Designing a minibinder against a cupin domain from Synergistales

The chemical problem at this site is one of mixed charge. The target, a cupin domain-containing protein from Synergistales, presents strands and loops in which acidic and basic side chains lie close together, among exposed backbone groups and a few nonpolar patches. A binder must compensate for the water it displaces from this surface. All structures and outcomes here are model predictions, and experiments might show different effects on binding.

Target sequence: MTILKQSSEGVTRENMKGGSGKATFYYVPIPDDDGAITMASRIELEPSASIGFHEHSDDEEVYAIVSGKGVFTDGTTETEVNPGDILLTRKGMSHSLKNTGNSKLVFFAVIAKK

Starting binder, 88 residues: MSIKEQAIKAVEELFKKINKEELADKILKEAEEKEEKKGPSFFLSYLLNVLDDFQSKSTNKEDIRLIKKGKVFLNYLAIAQQKEAKNQ

This is the structural model for those sequences.
């Protein structure tokens, strides 16, 4: 059994993936080994901020929405997202997420290599 | 050394180790331009964004390992920079 704790300090990043505004990452210390899970982080988007549109050519990503509201797109359809929603992007697909609310959009992201 | 100087050294060493030393100057110039246009947080943010991109496009396991270590260090520097700004 392995219990990992997210970082107590957040890294605030600007214009993630060509998006806009600030995103703060509280990374989980995923071991650097041959395991499929390669990244995990709690992420907080400021109002109007976004993770820009990008492709997952060699992996898959899940966003689990914790609080706030936003719009998720796969490049053809934009969909409103709310707490409890699970956003899945498969290998070869693209996505973006924008905070359309007035509070932080909080979600948890996990990347698995295929 | 300042946070910025430490970041510059780390990027130069990383790109030398992955045999892409000639790209370091271009990347550092671009990071400086982002900082000048948008503010001090954009230097480290740009560098981290570049390393994310190199990692996602690399198929060399050793290069990926080195890029990941570089990102850990740059994240540490970013946290330090944020703490200094809050304590002002």
């Amino acid at each position: 059994m392995t219990i990992l704790k997210q970082s107590s300090e957040g890294v605030t990043r600007e214009n993630m993936k060509g998006g806009s505004g600030k995103a703060t990452f509280y990374y989980v210390p995923i071991p650097d080994d041959d395991g499929a899970i390669t990244m995990a982080s709690r992420i907080e988007l400021e109002p109007s901020a976004s993770i820009g549109f990008h492709e997952h050519s060699d992996d898959e990503e899940v966003y689990a929405i914790v609080s706030g509201k936003g719009v998720f797109t796969d490049g053809t359809t934009e969909t409103e997202v709310n707490p409890g929603d699970i956003l899945l992007t498969r290998k070869g697909m693209s996505h973006s997420l924008k905070n359309t609310g007035n509070s932080k959009l909080v979600f948890f992201a996990v990347i698995a290599k295929k | 050394m300042s946070i910025k100087e430490q970041a510059i050294k780390a990027v130069e060493e990383l790109f030398k180790k992955i045999n892409k030393e000639e790209l370091a100057d271009k990347i550092l110039k671009e990071a400086e331009e982002k900082e000048e246009k948008k503010g001090p947080s954009f230097f480290l943010s740009y560098l981290l964004n570049v390393l994310d991109d190199f990692q996602s496009k690399s198929t060399n396991k050793e290069d990926i390992r080195l890029i990941k270590k570089g990102k850990v260090f740059l994240n540490y520097l970013a946290i330090a920079q944020q703490k200094e700004a809050k304590n002002q």

The binder initially engages the site through its third and fourth helices. Helix 3 lies against target Arg13 and Glu14, while helix 4 meets target Glu9 to Thr12 and reaches Asp32. Each variant is made from, and compared with, the current lead, the best design up to that point. Mutations always refer to the binder, and target residues are identified as such.

The first variant, Ser56→His, alters a helix 3 serine that has no steady contact with the target. Predicted affinity falls, and the starting design remains the lead. The variant cannot be placed reliably on the target, so contacts offer no explanation.

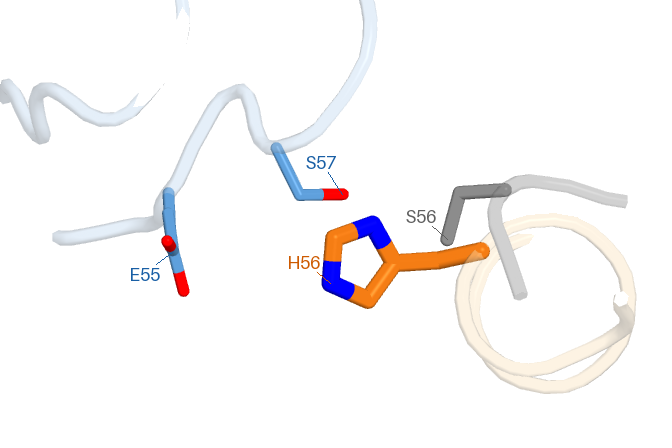
Ser56→His near target Glu55 and Ser57, with the old side chain gray, the new one orange and target residues blue. Only one of the repeated predictions is pictured each time, with dashes for its possible hydrogen bonds; the text goes by what most predictions agree on, which may be fewer bonds.

Gln82→Leu replaces a helix 4 amide that hydrogen-bonds to the backbone of target Gly10 and Thr12. The modelled interaction gets much weaker, and the binder has no well-defined position. Leucine's side chain cannot form hydrogen bonds, which suggests that this exposed backbone needs a polar partner.

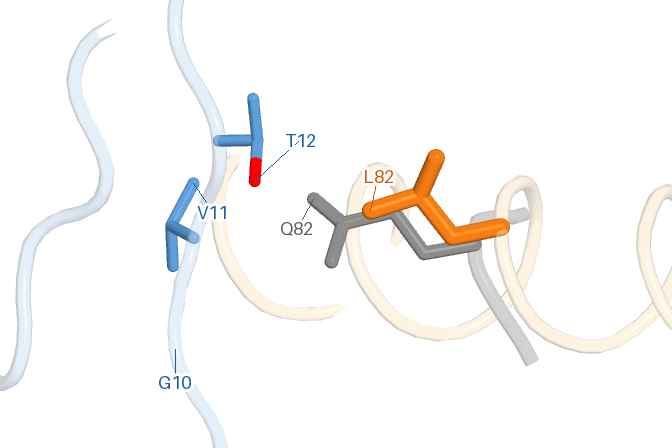
Gln82→Leu, overlaid on the lead's pose, with target Gly10, Val11 and Thr12.

Asn49→Asp changes a helix 3 residue that hydrogen-bonds to target Arg13 and the Glu14 backbone. Predicted affinity rises sharply, and this variant becomes the current lead. Asp49 forms a salt bridge with target Arg13, packs against Met16 and Lys17, and hydrogen-bonds to the Lys17 backbone. Binder Asp52 also gains a salt bridge to that lysine, and binder Phe42 reaches target Asn15. A negative charge, added with almost no change of shape, probably suits these basic neighbours.

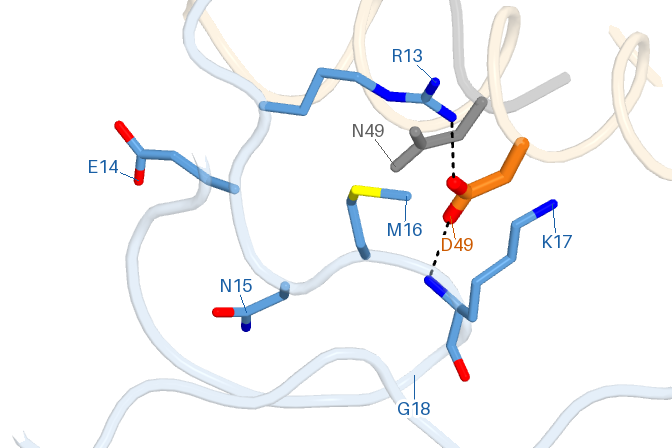
Asn49→Asp beside the target segment from Arg13 to Gly18.

Phe42→Tyr/Asp49→Gly/Ser58→Asn/Gln82→Asn involves the new aspartate, the backbone-binding glutamine, a ring resting on target Glu14 and Asn15, and a loop serine whose backbone bonds to target Lys113. The variant underperforms badly in silico and yields no dependable pose. Glycine removes the charge and asparagine shortens the reach of position 82, but their effects cannot be separated from the rest.

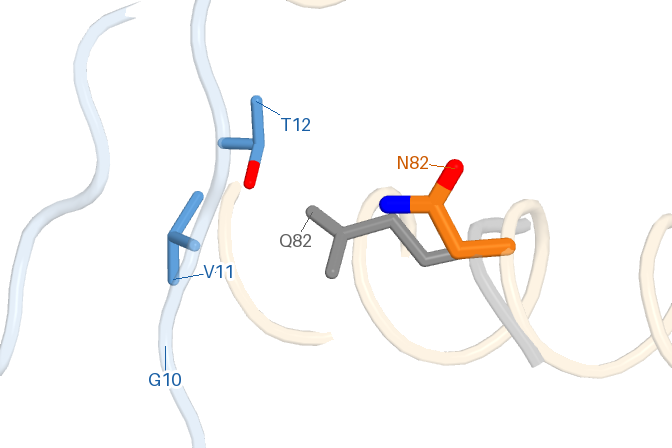
Gln82→Asn, overlaid on the lead's pose, with target Gly10 to Thr12.

In Ser41→Lys/Asp49→Val/Ser56→His/Ile79→Arg, the aspartate changes along with Ser41, which hydrogen-bonds to target Glu14, and Ile79, which packs against target Glu9 and Val11. Ser56, in this lead, bonds to target Ser57, Asp58, Asp59 and Lys113. The combination is predicted to impair binding severely, and its placement is uncertain. Losing the salt bridge to target Arg13 is one plausible cause among several.

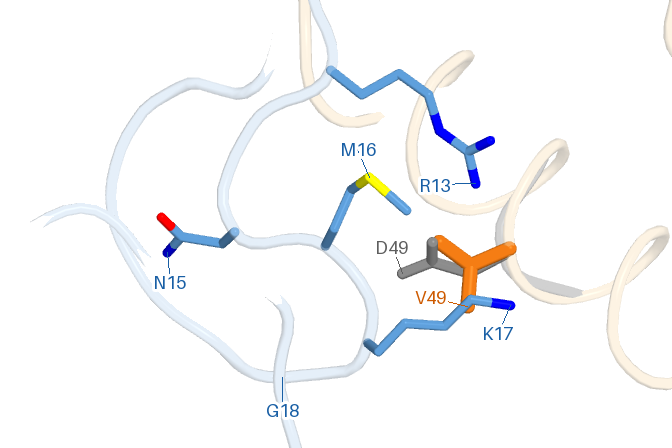
Asp49→Val, overlaid on the lead's pose, near target Arg13, Met16 and Lys17.

Ser41→Lys alone exchanges the hydroxyl that bonds to target Glu14 for a long, basic side chain. Predicted affinity falls steeply. The lysine forms a salt bridge with that glutamate but also approaches target Lys22, and binder Gln82 loses its packing against target Thr12. Repulsion or added bulk may outweigh the new ion pair.

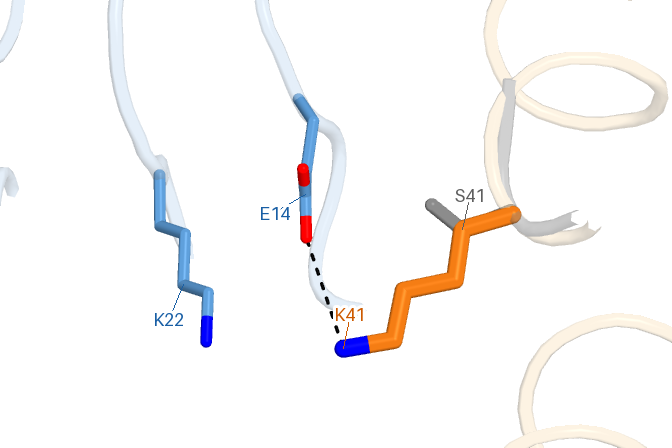
Ser41→Lys with target Glu14 and Lys22.

Gln55→Met/Ser56→His/Ile64→Phe/Lys83→Arg again alters the serine beside target Ser57 to Asp59. Of the other residues, Gln55 grazes target Thr38 and Lys113, Ile64 packs against that lysine, and Lys83 pairs with target Glu9. The modelled interaction gets stronger, and all four mutations pass into the lead. Binder His56 hydrogen-bonds to target Lys17 and Asp59 and packs against the target's own His56. Phe64 covers target Thr38 and Lys113, the Met55 backbone bonds to that lysine, and Arg83 preserves the salt bridge, although binder Asp52 loses its ion pair with target Lys17. Broader packing may explain the gain, but no single mutation can claim it. Since the histidine alone was expected to hurt the starting design, its effect may depend on its surroundings.

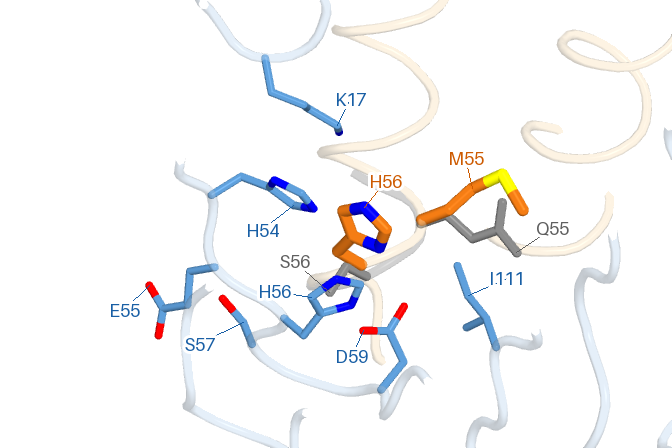
Ser56→His and Gln55→Met near target Lys17, His56 and Asp59.

Asp49→Glu/Lys68→Phe/Gln82→Glu/Arg83→Lys affects the binder's partners for target Arg13, the Thr38 backbone, the Gly10 and Thr12 backbone, and Glu9, respectively. It is expected to hurt considerably, and no reliable complex emerges. Glutamate keeps the charge at position 49 but extends it, while at position 82 it cannot donate hydrogen bonds as glutamine does. Either change could matter, as could the other two.

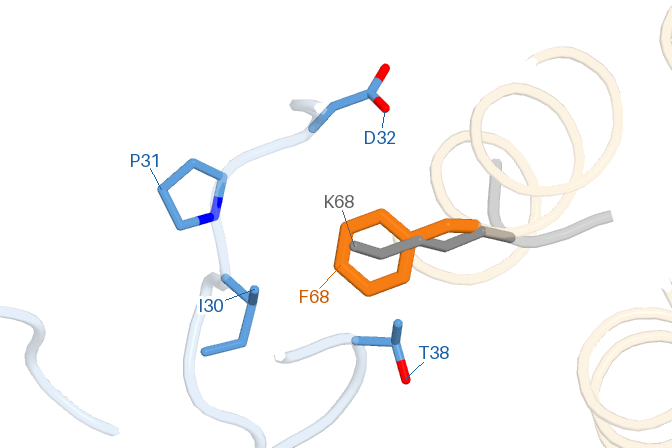
Lys68→Phe near target Ile30, Pro31, Asp32 and Thr38.

Lys61→Arg/Ile67→Leu/Gly70→Ala/Ala78→Val is confined to helix 4, where only Ala78 of these four touches the target, brushing Val11. The variant outperforms the current lead in silico and replaces it. Val78 packs against target Val11, while the other three remain without steady contacts. Binder Asp52 regains its salt bridge to target Lys17 as Asp49 stops packing there. Closer nonpolar contact and a helix steadied by alanine in place of glycine are both plausible contributions, though neither is isolated.

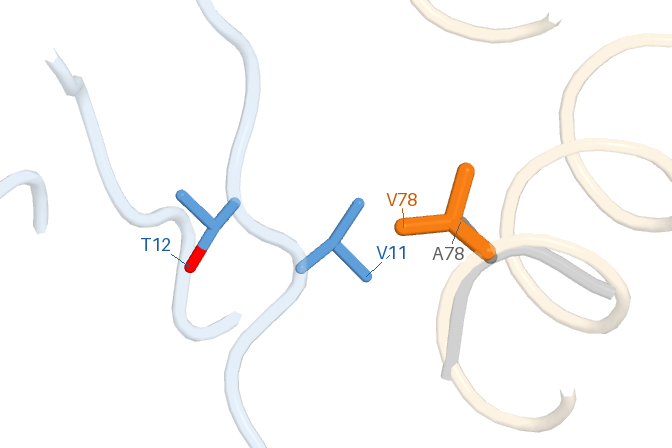
Ala78→Val with target Val11 and Thr12.

Leu66→Arg concerns a helix 4 position with no persistent target contact. Predicted affinity is essentially unchanged, and the lead keeps leucine. The arginine finds no partner either, consistent with a position outside the interface.

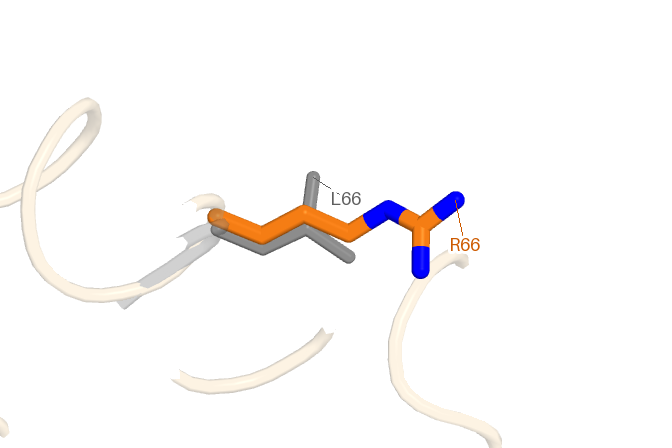
Leu66→Arg, with no target residue near enough to be drawn.

Ser45→Ala/Ser58→Ala/Arg65→Gln/Arg83→Leu replaces serines that bond to the target Glu14 backbone and Lys113, and arginines paired with target Asp32 and Asp34 (Arg65) and Glu9 (Arg83). The modelled interaction gets far weaker. Ala58 retains its bond, which uses the binder's backbone, but Ala45 and Gln65 make only glancing contact and Leu83 none that persists. The combined loss of polar anchors probably accounts for the decline.

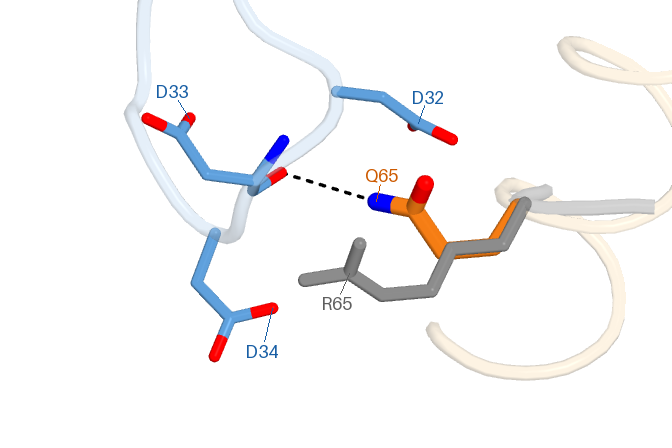
Arg65→Gln near target Asp32, Asp33 and Asp34.

Ser41→Glu/Leu48→Gly/Asp49→Leu/Asp52→Met changes the serine bonded to target Glu14, the leucine packed against target Arg13, and both aspartates that engage target Arg13 and Lys17. Predicted affinity falls heavily. Leu49 and Met52 pack against target Met16, but their salt bridges are gone, Gly48 scarcely reaches target Arg13, and Glu41 faces the like charge of target Glu14. Nonpolar contact seems a poor substitute for charge pairing here.

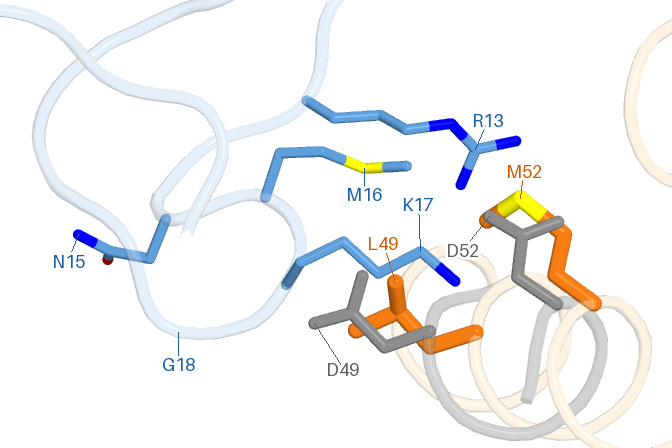
Asp49→Leu and Asp52→Met beside target Arg13, Met16 and Lys17.

His56→Leu/Ser58→Arg/Lys68→Glu/Asn75→Ser alters the histidine bonded to target Lys17 and Asp59 and the serine at target Lys113. Lys68 now only skims target Ile30 to Asp32 and Thr38, while Asn75 packs against target Val11 and Tyr27. The variant greatly underperforms in silico, without a trustworthy pose. Leucine cannot reproduce the histidine's side-chain hydrogen bonds, and both new charges could meet like charges, but these explanations remain conjecture.

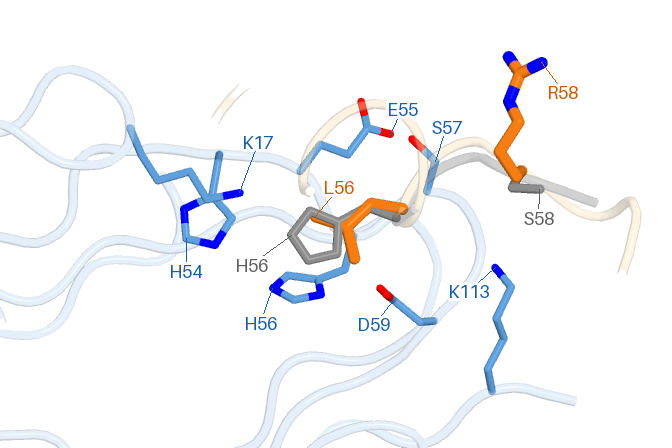
His56→Leu and Ser58→Arg, overlaid on the lead's pose, near target Lys17, Asp59 and Lys113.

Leu48→Pro/Ser58→Asp/Thr59→Ser/Arg65→Val involves residues that meet target Arg13, Lys113, Asp58 and the Asp32 and Asp34 pair, respectively. It is predicted to impair binding markedly. The binder's new Asp58 lies against the target's Asp58, Ser59 and Val65 lose steady contact, and Pro48 barely reaches target Arg13. Target Lys17 trades binder Asp52 and His56 for Asp49. Repulsion, lost salt bridges and a proline within helix 3 may all contribute.

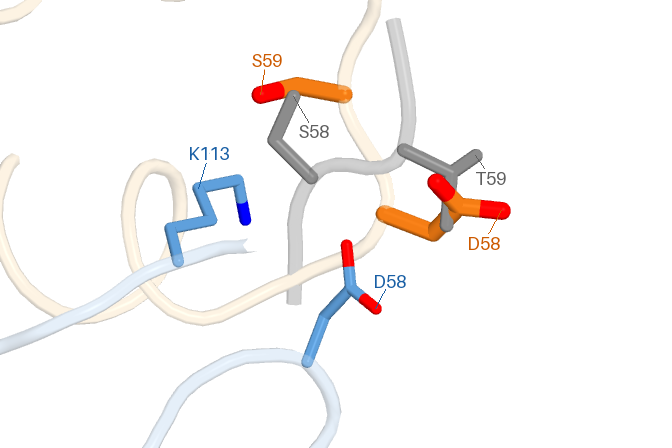
Ser58→Asp and Thr59→Ser with target Asp58 and Lys113.

Lys69→Arg exchanges a helix 4 lysine that has no steady partner on the target. The modelled interaction is about as strong as before, so the lead stands. Arg69 does form a salt bridge with target Asp32, but perhaps adds little because binder Arg65 already pairs with that residue.

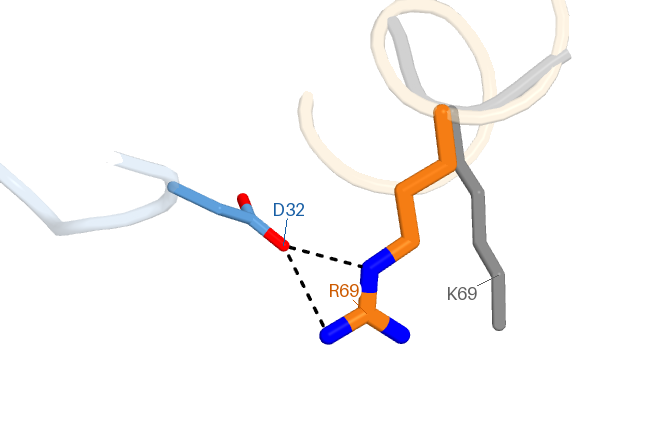
Lys69→Arg with target Asp32.

Ser41→Tyr/Ser45→Leu/Asp49→Trp/Asp52→Lys replaces both serines that bond to target Glu14 and both aspartates at target Arg13 and Lys17. Predicted affinity falls sharply, and the binder's position is unresolved. Larger side chains probably crowd the strand, while Lys52 would bring positive charge to an already basic patch.

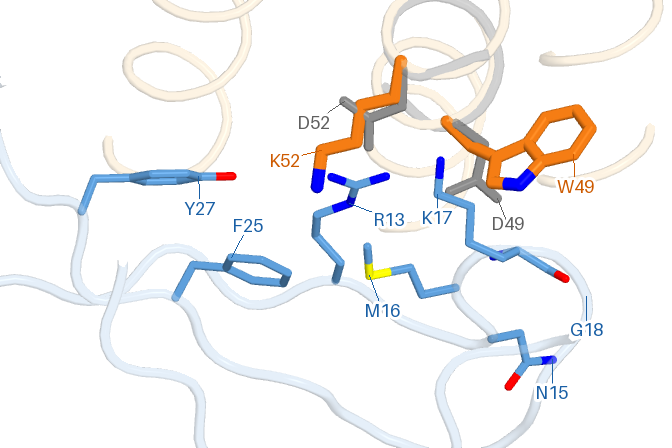
Asp52→Lys and Asp49→Trp, overlaid on the lead's pose, near target Arg13, Met16, Lys17 and Tyr27.

Leu48→Trp/Asp49→Leu/Asp52→Glu/Arg65→Asn changes the three helix 3 residues around target Arg13 and the arginine paired with target Asp32 and Asp34. The combination is expected to hurt substantially. Trp48 and Leu49 pack against target Met16, and Glu52 keeps a salt bridge to target Lys17, but neither position 49 nor 52 pairs with target Arg13. Asn65 has no steady partner, and binder Ser41 and Ser45 lose their bonds to target Glu14. Again, added packing appears unable to repay the lost polar contacts.

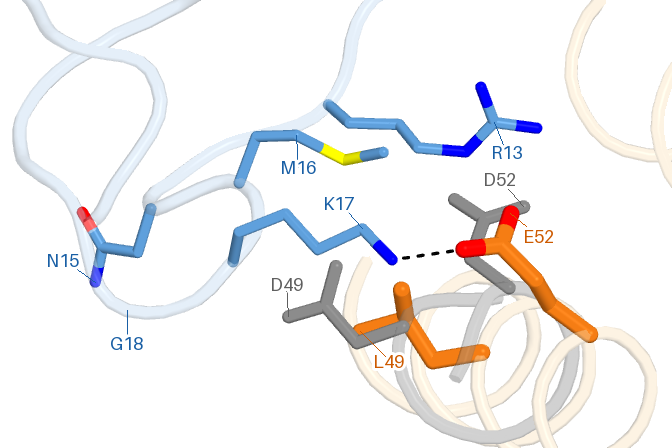
Asp49→Leu and Asp52→Glu beside target Arg13, Met16 and Lys17.

Tyr76→Gln replaces a helix 4 ring that makes no lasting target contact. The variant performs much like the current lead in silico and is not retained. Gln76 also stays clear of the target, and new packing between binder Arg61 and target Asp34 brings no evident benefit.

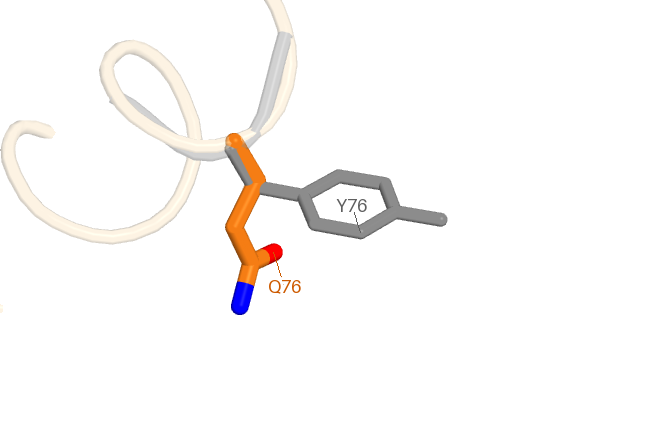
Tyr76→Gln, with no target residue near enough to be drawn.

The best design overall therefore carries Asn49→Asp/Gln55→Met/Ser56→His/Lys61→Arg/Ile64→Phe/Ile67→Leu/Gly70→Ala/Ala78→Val/Lys83→Arg. Its predicted affinity is far higher than that of the starting design, and its interface is modelled with confidence.

Final binder: MSIKEQAIKAVEELFKKINKEELADKILKEAEEKEEKKGPSFFLSYLLDVLDDFMHKSTNREDFRLLKKAKVFLNYLVIAQQREAKNQ

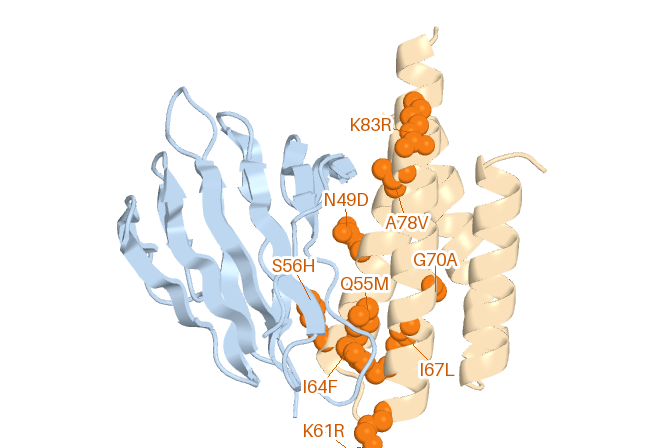
The final complex, with the target pale blue, the binder pale orange and side chains that differ from the start shown as orange spheres.

The predictions favor a binder that matches this target's charges locally and satisfies its exposed backbone. Single mutations give the clearest support to aspartate at binder position 49, facing target Arg13, glutamine at 82, bonded to the Gly10 and Thr12 backbone, and a small polar serine at 41, beside Glu14. Evidence from combined mutations is less direct. It favors aspartate at 52 for target Arg13 and Lys17, serine at 45 for the Glu14 backbone, histidine at 56 in its final surroundings, and basic residues at 65 and 83 for the acidic loops. Nonpolar side chains appear suited to position 48 against target Arg13, 64 against Thr38 and Lys113, and 78 and 79 against Val11, whereas the changes tried at 66, 69 and 76 make little difference.

The predictions argue against trading the helix 3 aspartates for hydrophobic bulk, enlarging the serines along the target strand, or removing the amide at position 82. They also caution against adding a charge that meets a like charge on the target, even when it gains a salt bridge.